# Antibody variants against a molybdopterin synthase sulfur carrier subunit

The target was the molybdopterin synthase sulfur carrier subunit from Planctomycetia: MTLTVLLFARAKELVQRDAVSVILPPSATVGDLRSRLAAEFPQLSSLLGVCVIAVNHDFADDSRGLLPSDEIAVIPPVSGG

The starting binder was an antibody Fv: VH: QVQLQESGPGLVKPSETLSLTCTVSGFSVTDYNLHWVRQAPGKGLEWLGVIESGESTTYNTPFTSRLTISVDTSKNQFSLKLSSVTAADTAVYYCARENSFAFDHWGQGTLVTVSS VL: EIVLTQSPDFQSVTPKEKVTITCRASQSVYHALHWYQQKPDQSPKLLIKHASTLVSGIPSRFSGSGSGTDFTLTINSLEAEDAATYYCQQGIHKPLTFGQGTKLEIK

The two are predicted to dock like this:
């Protein structure tokens, strides 16, 4: 399945794009997505370890399964103020 | 050509159920997260809820006991039912498609008036 | 719930002038802040997505900036057709919320 993944904040800056496409098996999880993004975009690999992955406006853990219609975002931590 | 169109009765009596249908074309109702938003006369926009992947629903807190959003994949439609309506439910109702976390296409809206 | 507060509520402006509308979120929405234009008796129209990305077909006089909690919509040279109500909307957390709106009128 092909997933479109939105990149926010520092992730957007490191890739210089608002979104990227990745291909994963039909039963892939958020954890699989995190690993695939690190492999395809090495400039993100250290940042991805501290990012939250949002799926359909909910923060998801790595065990969450993914569907082709999901709205997905990589959200790096932001300073509190 | 992506299009959404609301349909349903424009007048509903208090305590009855408001029922609307959004007919979509140019995409399948199961391929996008689909939302209902309303706007009371002279007021701002209020998010009502979403149906995701044609099955999973989430409703805004004030509506959790009264709102049902459903999909009919065979007709490429999704629907809203709001029970026990009052005058406060008088509004223009919009269906909208989510893409990239934003509402990229909206229906034209349909005014529903709740009145005796 | 994330409250979005727009400023100003209303502004009467002269054509060709620069207009700035702000939106402040009660907690961080990252870049998941979108701007819509709504003309009388019309549905909302997406102008700017992800704080600063101009939607295809929208005139380049519109721009957006900001991240986190503070966001700005700018119209660099106002035209008469820009008279409308503008809404910000956050798309990061359910319930999804809108600002209260900013009405622009032409002098």
């Amino acid at each position: 399945m092909t997933l479109t993944v939105l990149l926010f904040a520092r992730a957007k800056e490191l890739v210089q794009r608002d979104a990227v496409s990745v291909i994963l098996p039909p039963s892939a999880t958020v954890g699989d997505l995190r690993s695939r993004l690190a492999a395809e975009f090495p400039q993100l690999s250290s940042l991805l370890g501290v990012c939250v992955i949002a799926v359909n406006h909910d923060f998801a853990d790595d065990s969450r399964g993914l569907l082709p219609s999901d709205e997905i975002a990589v959200i790096p931590p932001v300073s509190g103020g | 050509q992506v299009q959404l169109q609301e349909s349903g009765p424009g007048l509903v009596k208090p305590s009855e159920t408001l029922s609307l249908t959004c007919t979509v074309s140019g995409f399948s109702v199961t391929d996008y997260n689909l939302h209902w938003v309303r706007q009371a006369p002279g007021k701002g926009l209020e998010w009502l809820g979403v149906i995701e992947s044609g099955e999973s629903t989430t409703y805004n807190t004030p509506f959790t006991s009264r709102l049902t959003i459903s999909v009919d994949t065979s007709k490429n439609q999704f629907s809203l039912k709001l029970s026990s309506v009052t005058a406060a439910d008088t509004a223009v109702y919009y269906c909208a498609r989510e893409n990239s976390f934003a509402f990229d296409h909206w229906g034209q809206g349909t005014l529903v008036t709740v009145s005796s | 719930e994330i409250v979005l507060t727009q400023s100003p509520d209303f502004q009467s402006v002269t054509p060709k002038e620069k207009v700035t509308i702000t939106c402040r979120a009660s907690q961080s929405v990252y870049h998941a802040l979108h701007w819509y234009q709504q003309k009388p008796d019309q549905s909302p129209k997406l102008l700017i997505k992800h704080a600063s990305t101009l939607v295809s077909g929208i005139p380049s006089r519109f721009s957006g900036s900001g991240s986190g909690t503070d966001f700005t919509l700018t119209i660099n040279s106002l035209e008469a057709e820009d008279a409308a109500t503008y809404y910000c909307q956050q798309g990061i957390h359910k319930p999804l919320t809108f600002g209260q709106g900013t009405k622009l009128e032409i002098k």

The target site combined strand residues, including Leu6, Ala73 and Ile75, with loops bearing aromatic Phe8 and Phe59 and polar Asn56, His57, Asp58 and Glu71. Binder residues are marked VH or VL throughout, and numbering is sequential along each chain. All structures and binding changes were computed from modelled interfaces, not measured.

## 1. VL G91Y

VL G91Y scored below the starting sequence. In CDR-L3, the backbone of VL Gly91 had hydrogen-bonded to target His57. With tyrosine there, the antibody could not be placed reliably, so crowding by the ring was only a possible explanation.

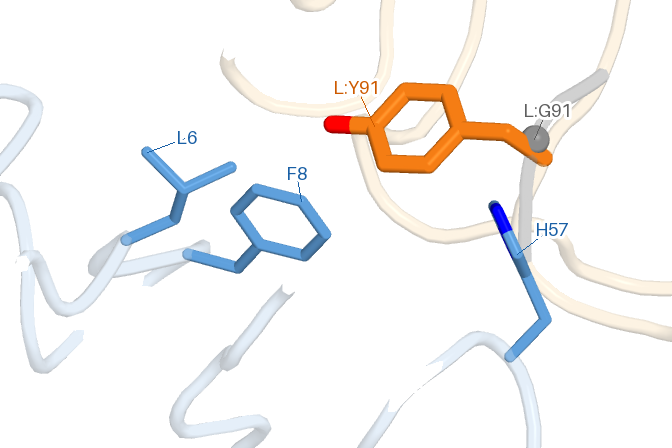
VL G91Y is overlaid on the earlier pose, with the old residue gray, the new one orange, and target Leu6, Phe8 and His57 blue. Throughout, dashed lines are the polar contacts of just the one model drawn; only those that persist from model to model count as bonds in the text.

## 2. VH T30Y + VL K94S

VH T30Y + VL K94S gave a predicted loss. VH Thr30 had only grazed target Ser69, whereas VL Lys94 had hydrogen-bonded to the Asn56 backbone, rested against His57 and formed a salt bridge with Asp58. Losing lysine seemed the likelier cause, but the replacements were not separated and the new pose was uncertain.

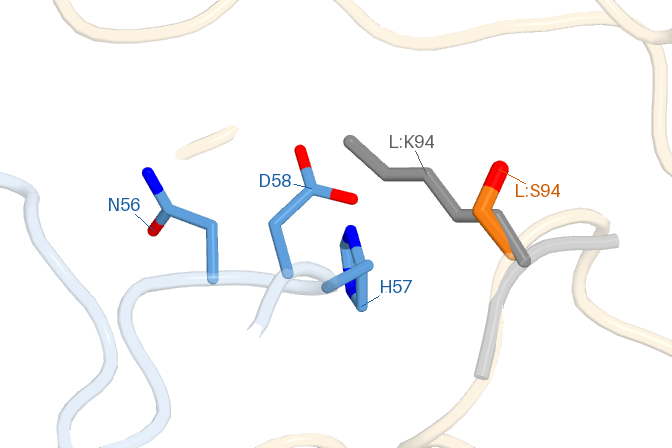
VL K94S appears beside target Asn56, His57 and Asp58.

## 3. VL H31I

VL H31I was predicted to weaken binding. In CDR-L1, VL His31 had merely brushed target Phe8 and Ala9. The variant yielded no dependable pose, and those faint contacts did not explain the loss.

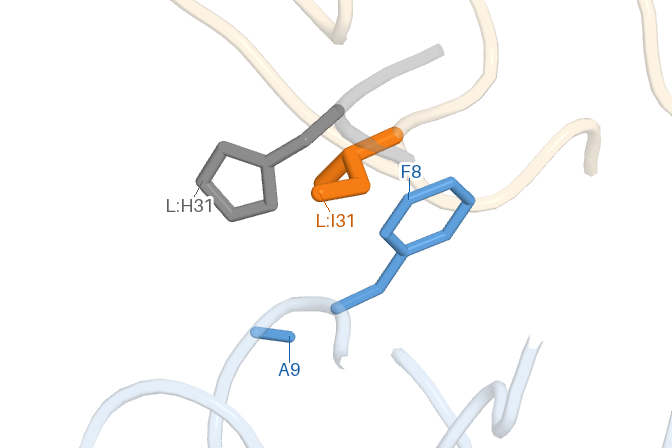
VL H31I is shown with target Phe8 and Ala9.

## 4. VH T58D + VL A32L

VH T58D + VL A32L brought a large predicted gain and became the parent sequence, the basis for subsequent variants. VL Leu32 lay against target Phe8, as alanine had. VL His50 now reached Phe8 too, and VL Tyr30 and VL Ile92 met target Phe59, although the isoleucine left Ile75.

In CDR-H2, VH Thr58 had made no lasting contact, and its replacement put a negative charge near target Asp58. Fuller hydrophobic packing around Phe8 was therefore the more plausible benefit, though neither replacement was tested alone.

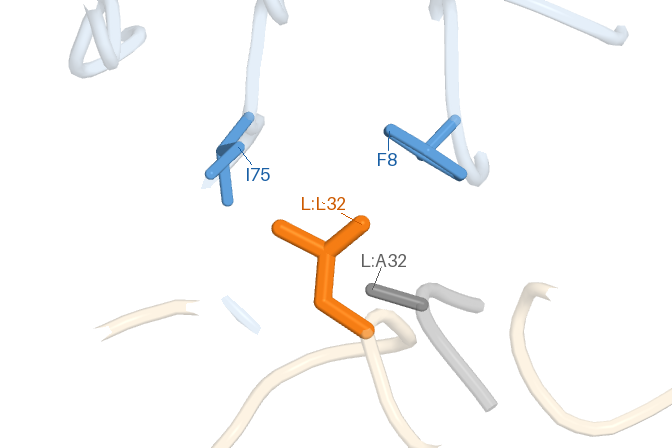
VL A32L is drawn with target Phe8 and Ile75.

## 5. VH N33R

VH N33R scored far below the parent sequence. The CDR-H1 arginine kept asparagine's hydrogen bond to target Asn56 and added a salt bridge with Glu71. However, Asn56 lost its packing with VH Glu52 and its backbone hydrogen bond with VL Lys94. The longer side chain may have disturbed its neighbours at a cost the salt bridge could not repay.

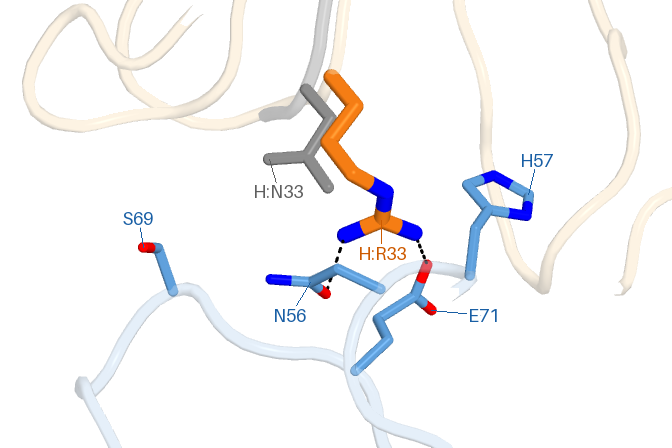
VH N33R sits among target Asn56, His57, Ser69 and Glu71.

## 6. VH E98T + VH S100M

VH E98T + VH S100M was predicted to strengthen binding, and both CDR-H3 replacements were carried forward. VH Glu98 had hydrogen-bonded to target His57 but sat near the similarly charged Glu71. Threonine hydrogen-bonded to Glu71 instead, as did VH Asn33 and the VH Asn99 backbone.

VH Met100 retained serine's contact with target Leu6 and its backbone bond to Glu71, while VL His50 gained packing against Leu6. Relief of charge repulsion probably helped, but the larger hydrophobic side chain could also have contributed.

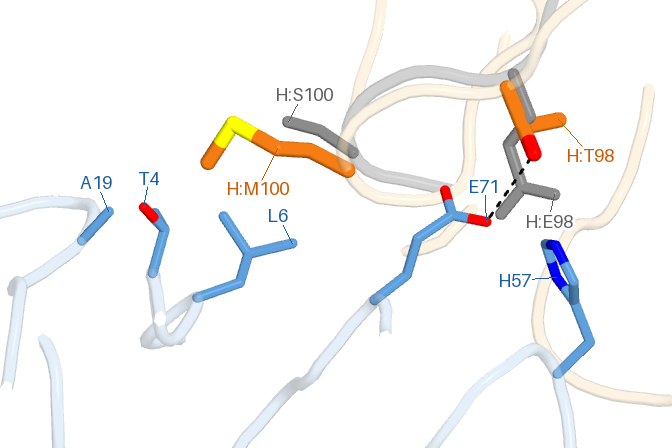
VH E98T + VH S100M appears with target Thr4, Leu6, Ala19, His57 and Glu71.

## 7. VH M100P + VL H31E

VH M100P + VL H31E scored about level with the parent sequence and was not kept. Proline still touched target Leu6 but, lacking an amide hydrogen, lost the backbone bond to Glu71. The bond from VH Asn99 disappeared too. VL Glu31 kept histidine's contact with target Phe8, adding a hydrogen bond to the Ala9 backbone and a salt bridge with Lys12. The effects may have cancelled, or both been small.

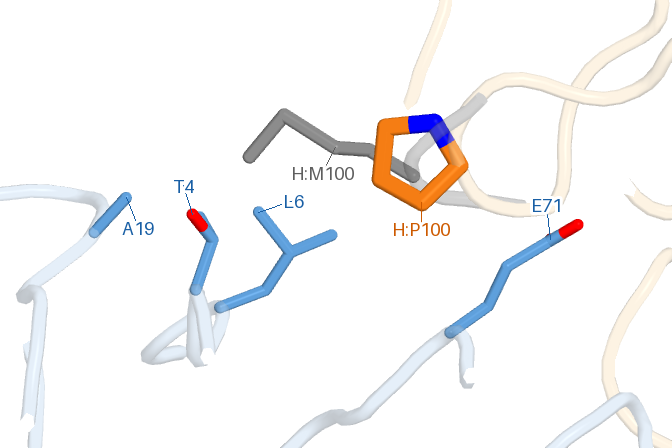
VH M100P is shown with target Thr4, Leu6, Ala19 and Glu71.

## 8. VL H31E

Alone, VL H31E left predicted binding essentially unchanged. Glutamate preserved the contact with target Phe8 and again paired with Lys12, an attraction perhaps offset by the cost of shedding water. This suggested that the preceding proline had also made little difference.

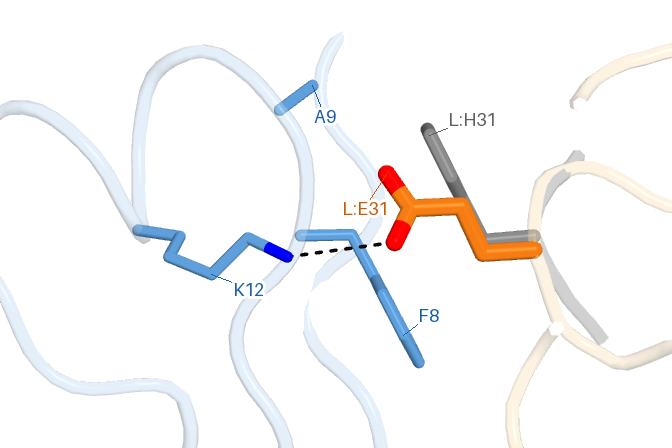
VL H31E lies beside target Phe8, Ala9 and Lys12.

## 9. VL H93Q

VL H93Q produced neither a clear predicted gain nor a loss. The CDR-L3 histidine had rested against target Phe59, while glutamine only skimmed His57. That ring contact appeared dispensable, possibly because VL Tyr30 and VL Ile92 also covered Phe59.

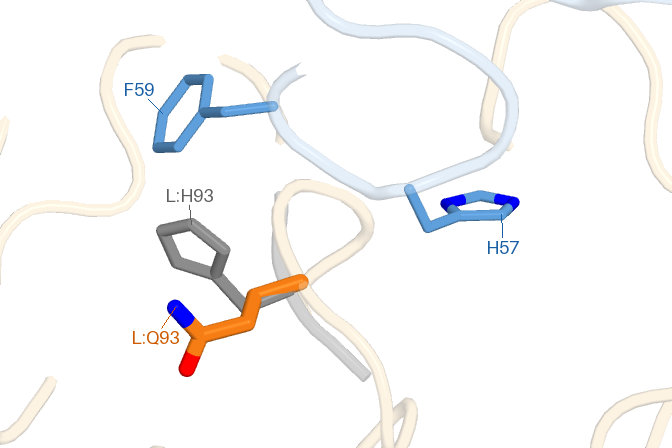
VL H93Q is drawn with target His57 and Phe59.

## 10. VL H31I + VL L32Q

VL H31I + VL L32Q caused a large predicted loss. Both positions still touched target Phe8, but the VH Asn99 backbone lost its bond to Glu71. Polar glutamine was plausibly a poorer partner than leucine for an aromatic ring. However, VL H31I had already scored poorly alone, so either replacement could have contributed.

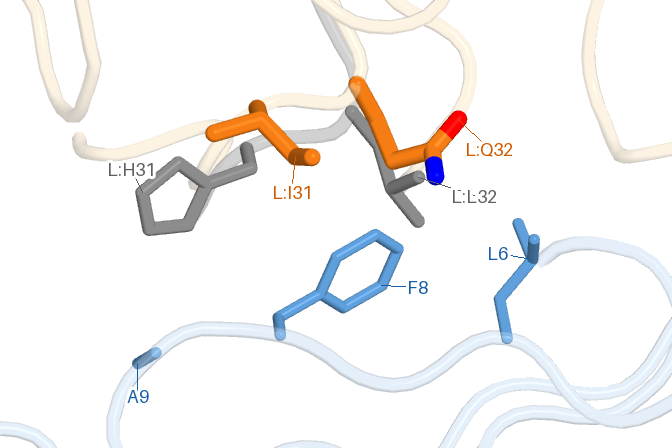
VL H31I + VL L32Q appears with target Leu6, Phe8 and Ala9.

## 11. VH F101M + VL G91Q

VH F101M + VL G91Q scored below the parent sequence. Methionine kept most of phenylalanine's contacts but lost target His57. Glutamine leaned against His57 without glycine's backbone hydrogen bond. The backbones of VH Asn99 and VH Met100 also released target Glu71. These missing bonds may have explained the loss, which could not be assigned to either replacement.

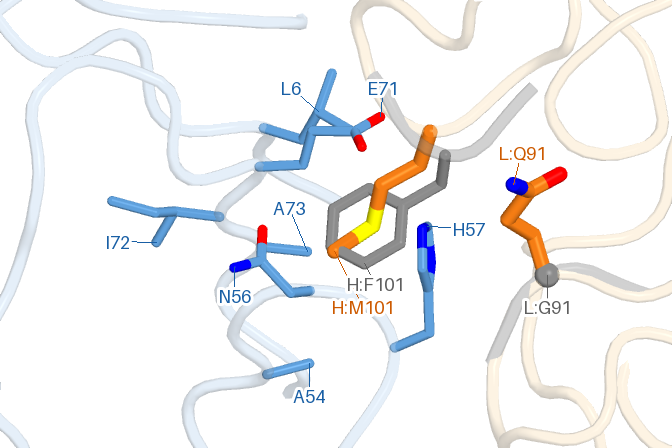
VH F101M + VL G91Q is shown with target Leu6, Ala54, Asn56, His57, Glu71, Ile72 and Ala73.

## 12. VH T98S + VL H31E

VH T98S + VL H31E roughly tied with the parent sequence, which stayed in place. Serine hydrogen-bonded to target Glu71 as threonine had, and VL Glu31 again contacted Phe8, Ala9 and Lys12. Since VL H31E alone was neutral, a small hydroxyl side chain seemed sufficient at VH position 98.

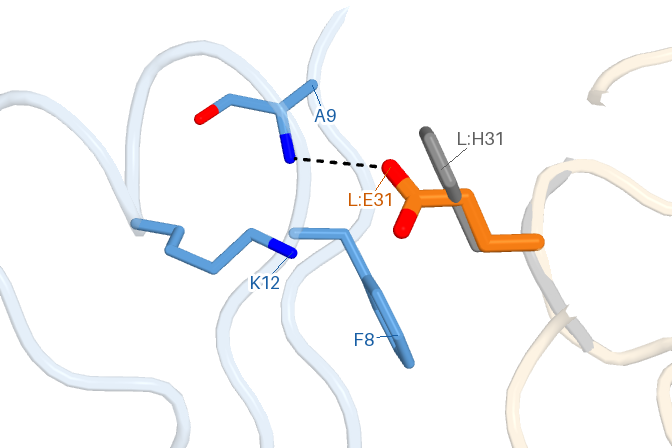
VL H31E is pictured with target Phe8, Ala9 and Lys12.

## 13. VH E52D + VL Y30N

VH E52D + VL Y30N was predicted to weaken binding. VH Glu52 had lain against target Asn56, but the shorter aspartate found no consistent partner. VL Tyr30 had spanned target Phe59, Ile75 and Val78, whereas asparagine reached only Ile75. Reduced packing at either position could have been responsible.

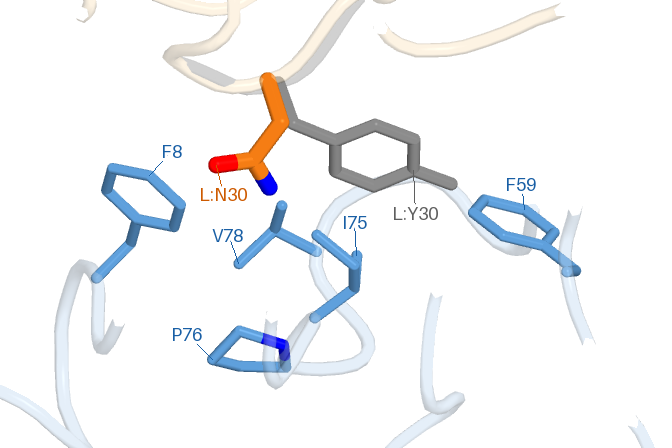
VL Y30N appears with target Phe8, Phe59, Ile75, Pro76 and Val78.

## 14. VL Y30W

VL Y30W resulted in a predicted loss. Tryptophan retained tyrosine's contacts with target Phe59 and Ile75 but missed Val78. The larger ring reached no new residue, suggesting that shape mattered more than bulk on this hydrophobic patch.

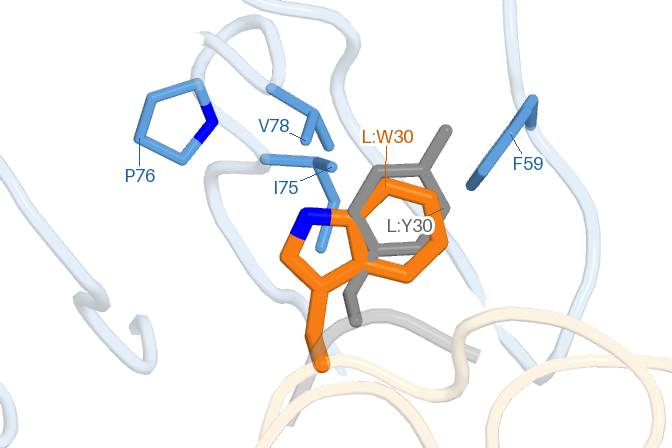
VL Y30W is drawn beside target Phe59, Ile75, Pro76 and Val78.

## 15. VH F101L

VH F101L scored above the parent sequence and took its place. Leucine kept the packing against target Leu6, His57 and Glu71, along with the backbone bond to Glu71. It gave up Ala54, Ile72 and Ala73 and picked up Asn56. The compact, branched side chain may have fitted more comfortably, although the contacts alone did not explain the gain.

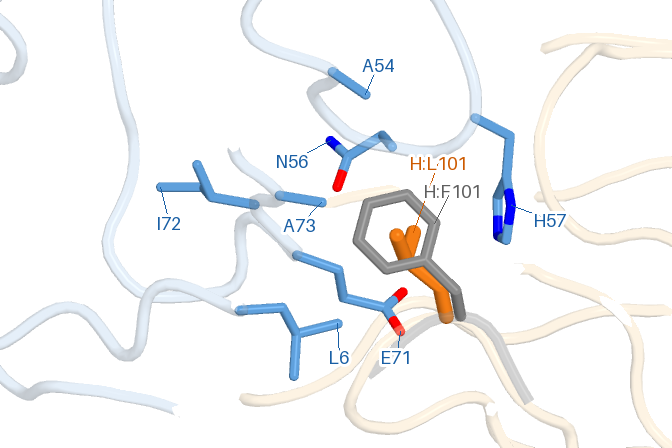
VH F101L sits among target Leu6, Ala54, Asn56, His57, Glu71, Ile72 and Ala73.

## 16. VH T98K

VH T98K was predicted to weaken binding sharply. Threonine had hydrogen-bonded to target Glu71, and although lysine offered a complementary charge, no reliable pose emerged. With threonine and serine both tolerated, lysine may simply have been too long.

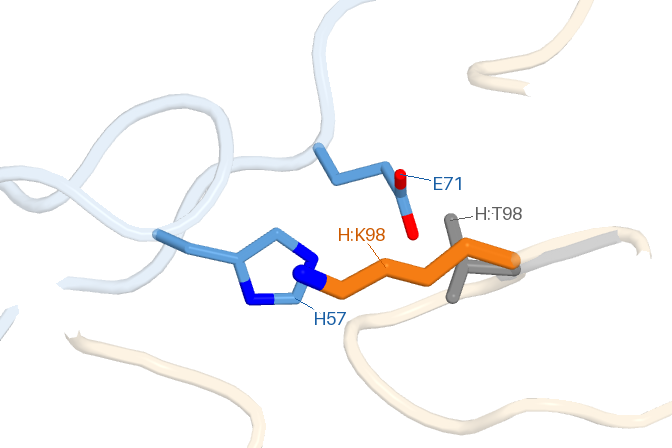
VH T98K is overlaid on the earlier pose beside target His57 and Glu71.

## What the predictions favored

The best design was variant 15, which scored far above the start and had a confidently modelled interface. It carried VH T58D + VH E98T + VH S100M + VH F101L + VL A32L.

Its sequence was: VH: QVQLQESGPGLVKPSETLSLTCTVSGFSVTDYNLHWVRQAPGKGLEWLGVIESGESTDYNTPFTSRLTISVDTSKNQFSLKLSSVTAADTAVYYCARTNMLAFDHWGQGTLVTVSS VL: EIVLTQSPDFQSVTPKEKVTITCRASQSVYHLLHWYQQKPDQSPKLLIKHASTLVSGIPSRFSGSGSGTDFTLTINSLEAEDAATYYCQQGIHKPLTFGQGTKLEIK

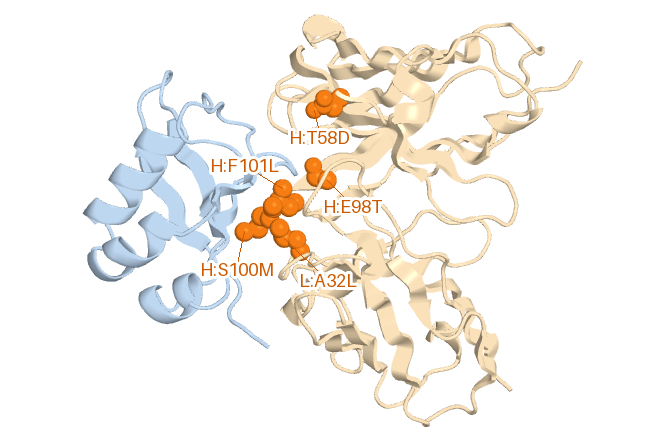
The final complex shows the target in pale blue, the binder in pale orange, and side chains differing from the start as orange spheres.

The predictions favored surrounding target Glu71 with neutral hydrogen-bond donors: VH Asn33, threonine or serine at VH position 98, and the CDR-H3 backbone. They also favored fitted hydrophobic packing, with VH Leu101 against target Leu6 and His57, VL Tyr30 across Phe59 and Ile75, and probably VL Leu32 against Phe8. VL Gly91 and VL Lys94 appeared worth preserving along the target loop from Asn56 to Asp58.

There was room for proline at VH position 100, glutamate at VL position 31 and glutamine at VL position 93. The predictions disfavored long, positive side chains at VH positions 33 and 98, bulk at VL position 91, tryptophan at VL position 30 and isoleucine at VL position 31. Overall, side chains of suitable size and polarity fared better than added salt bridges.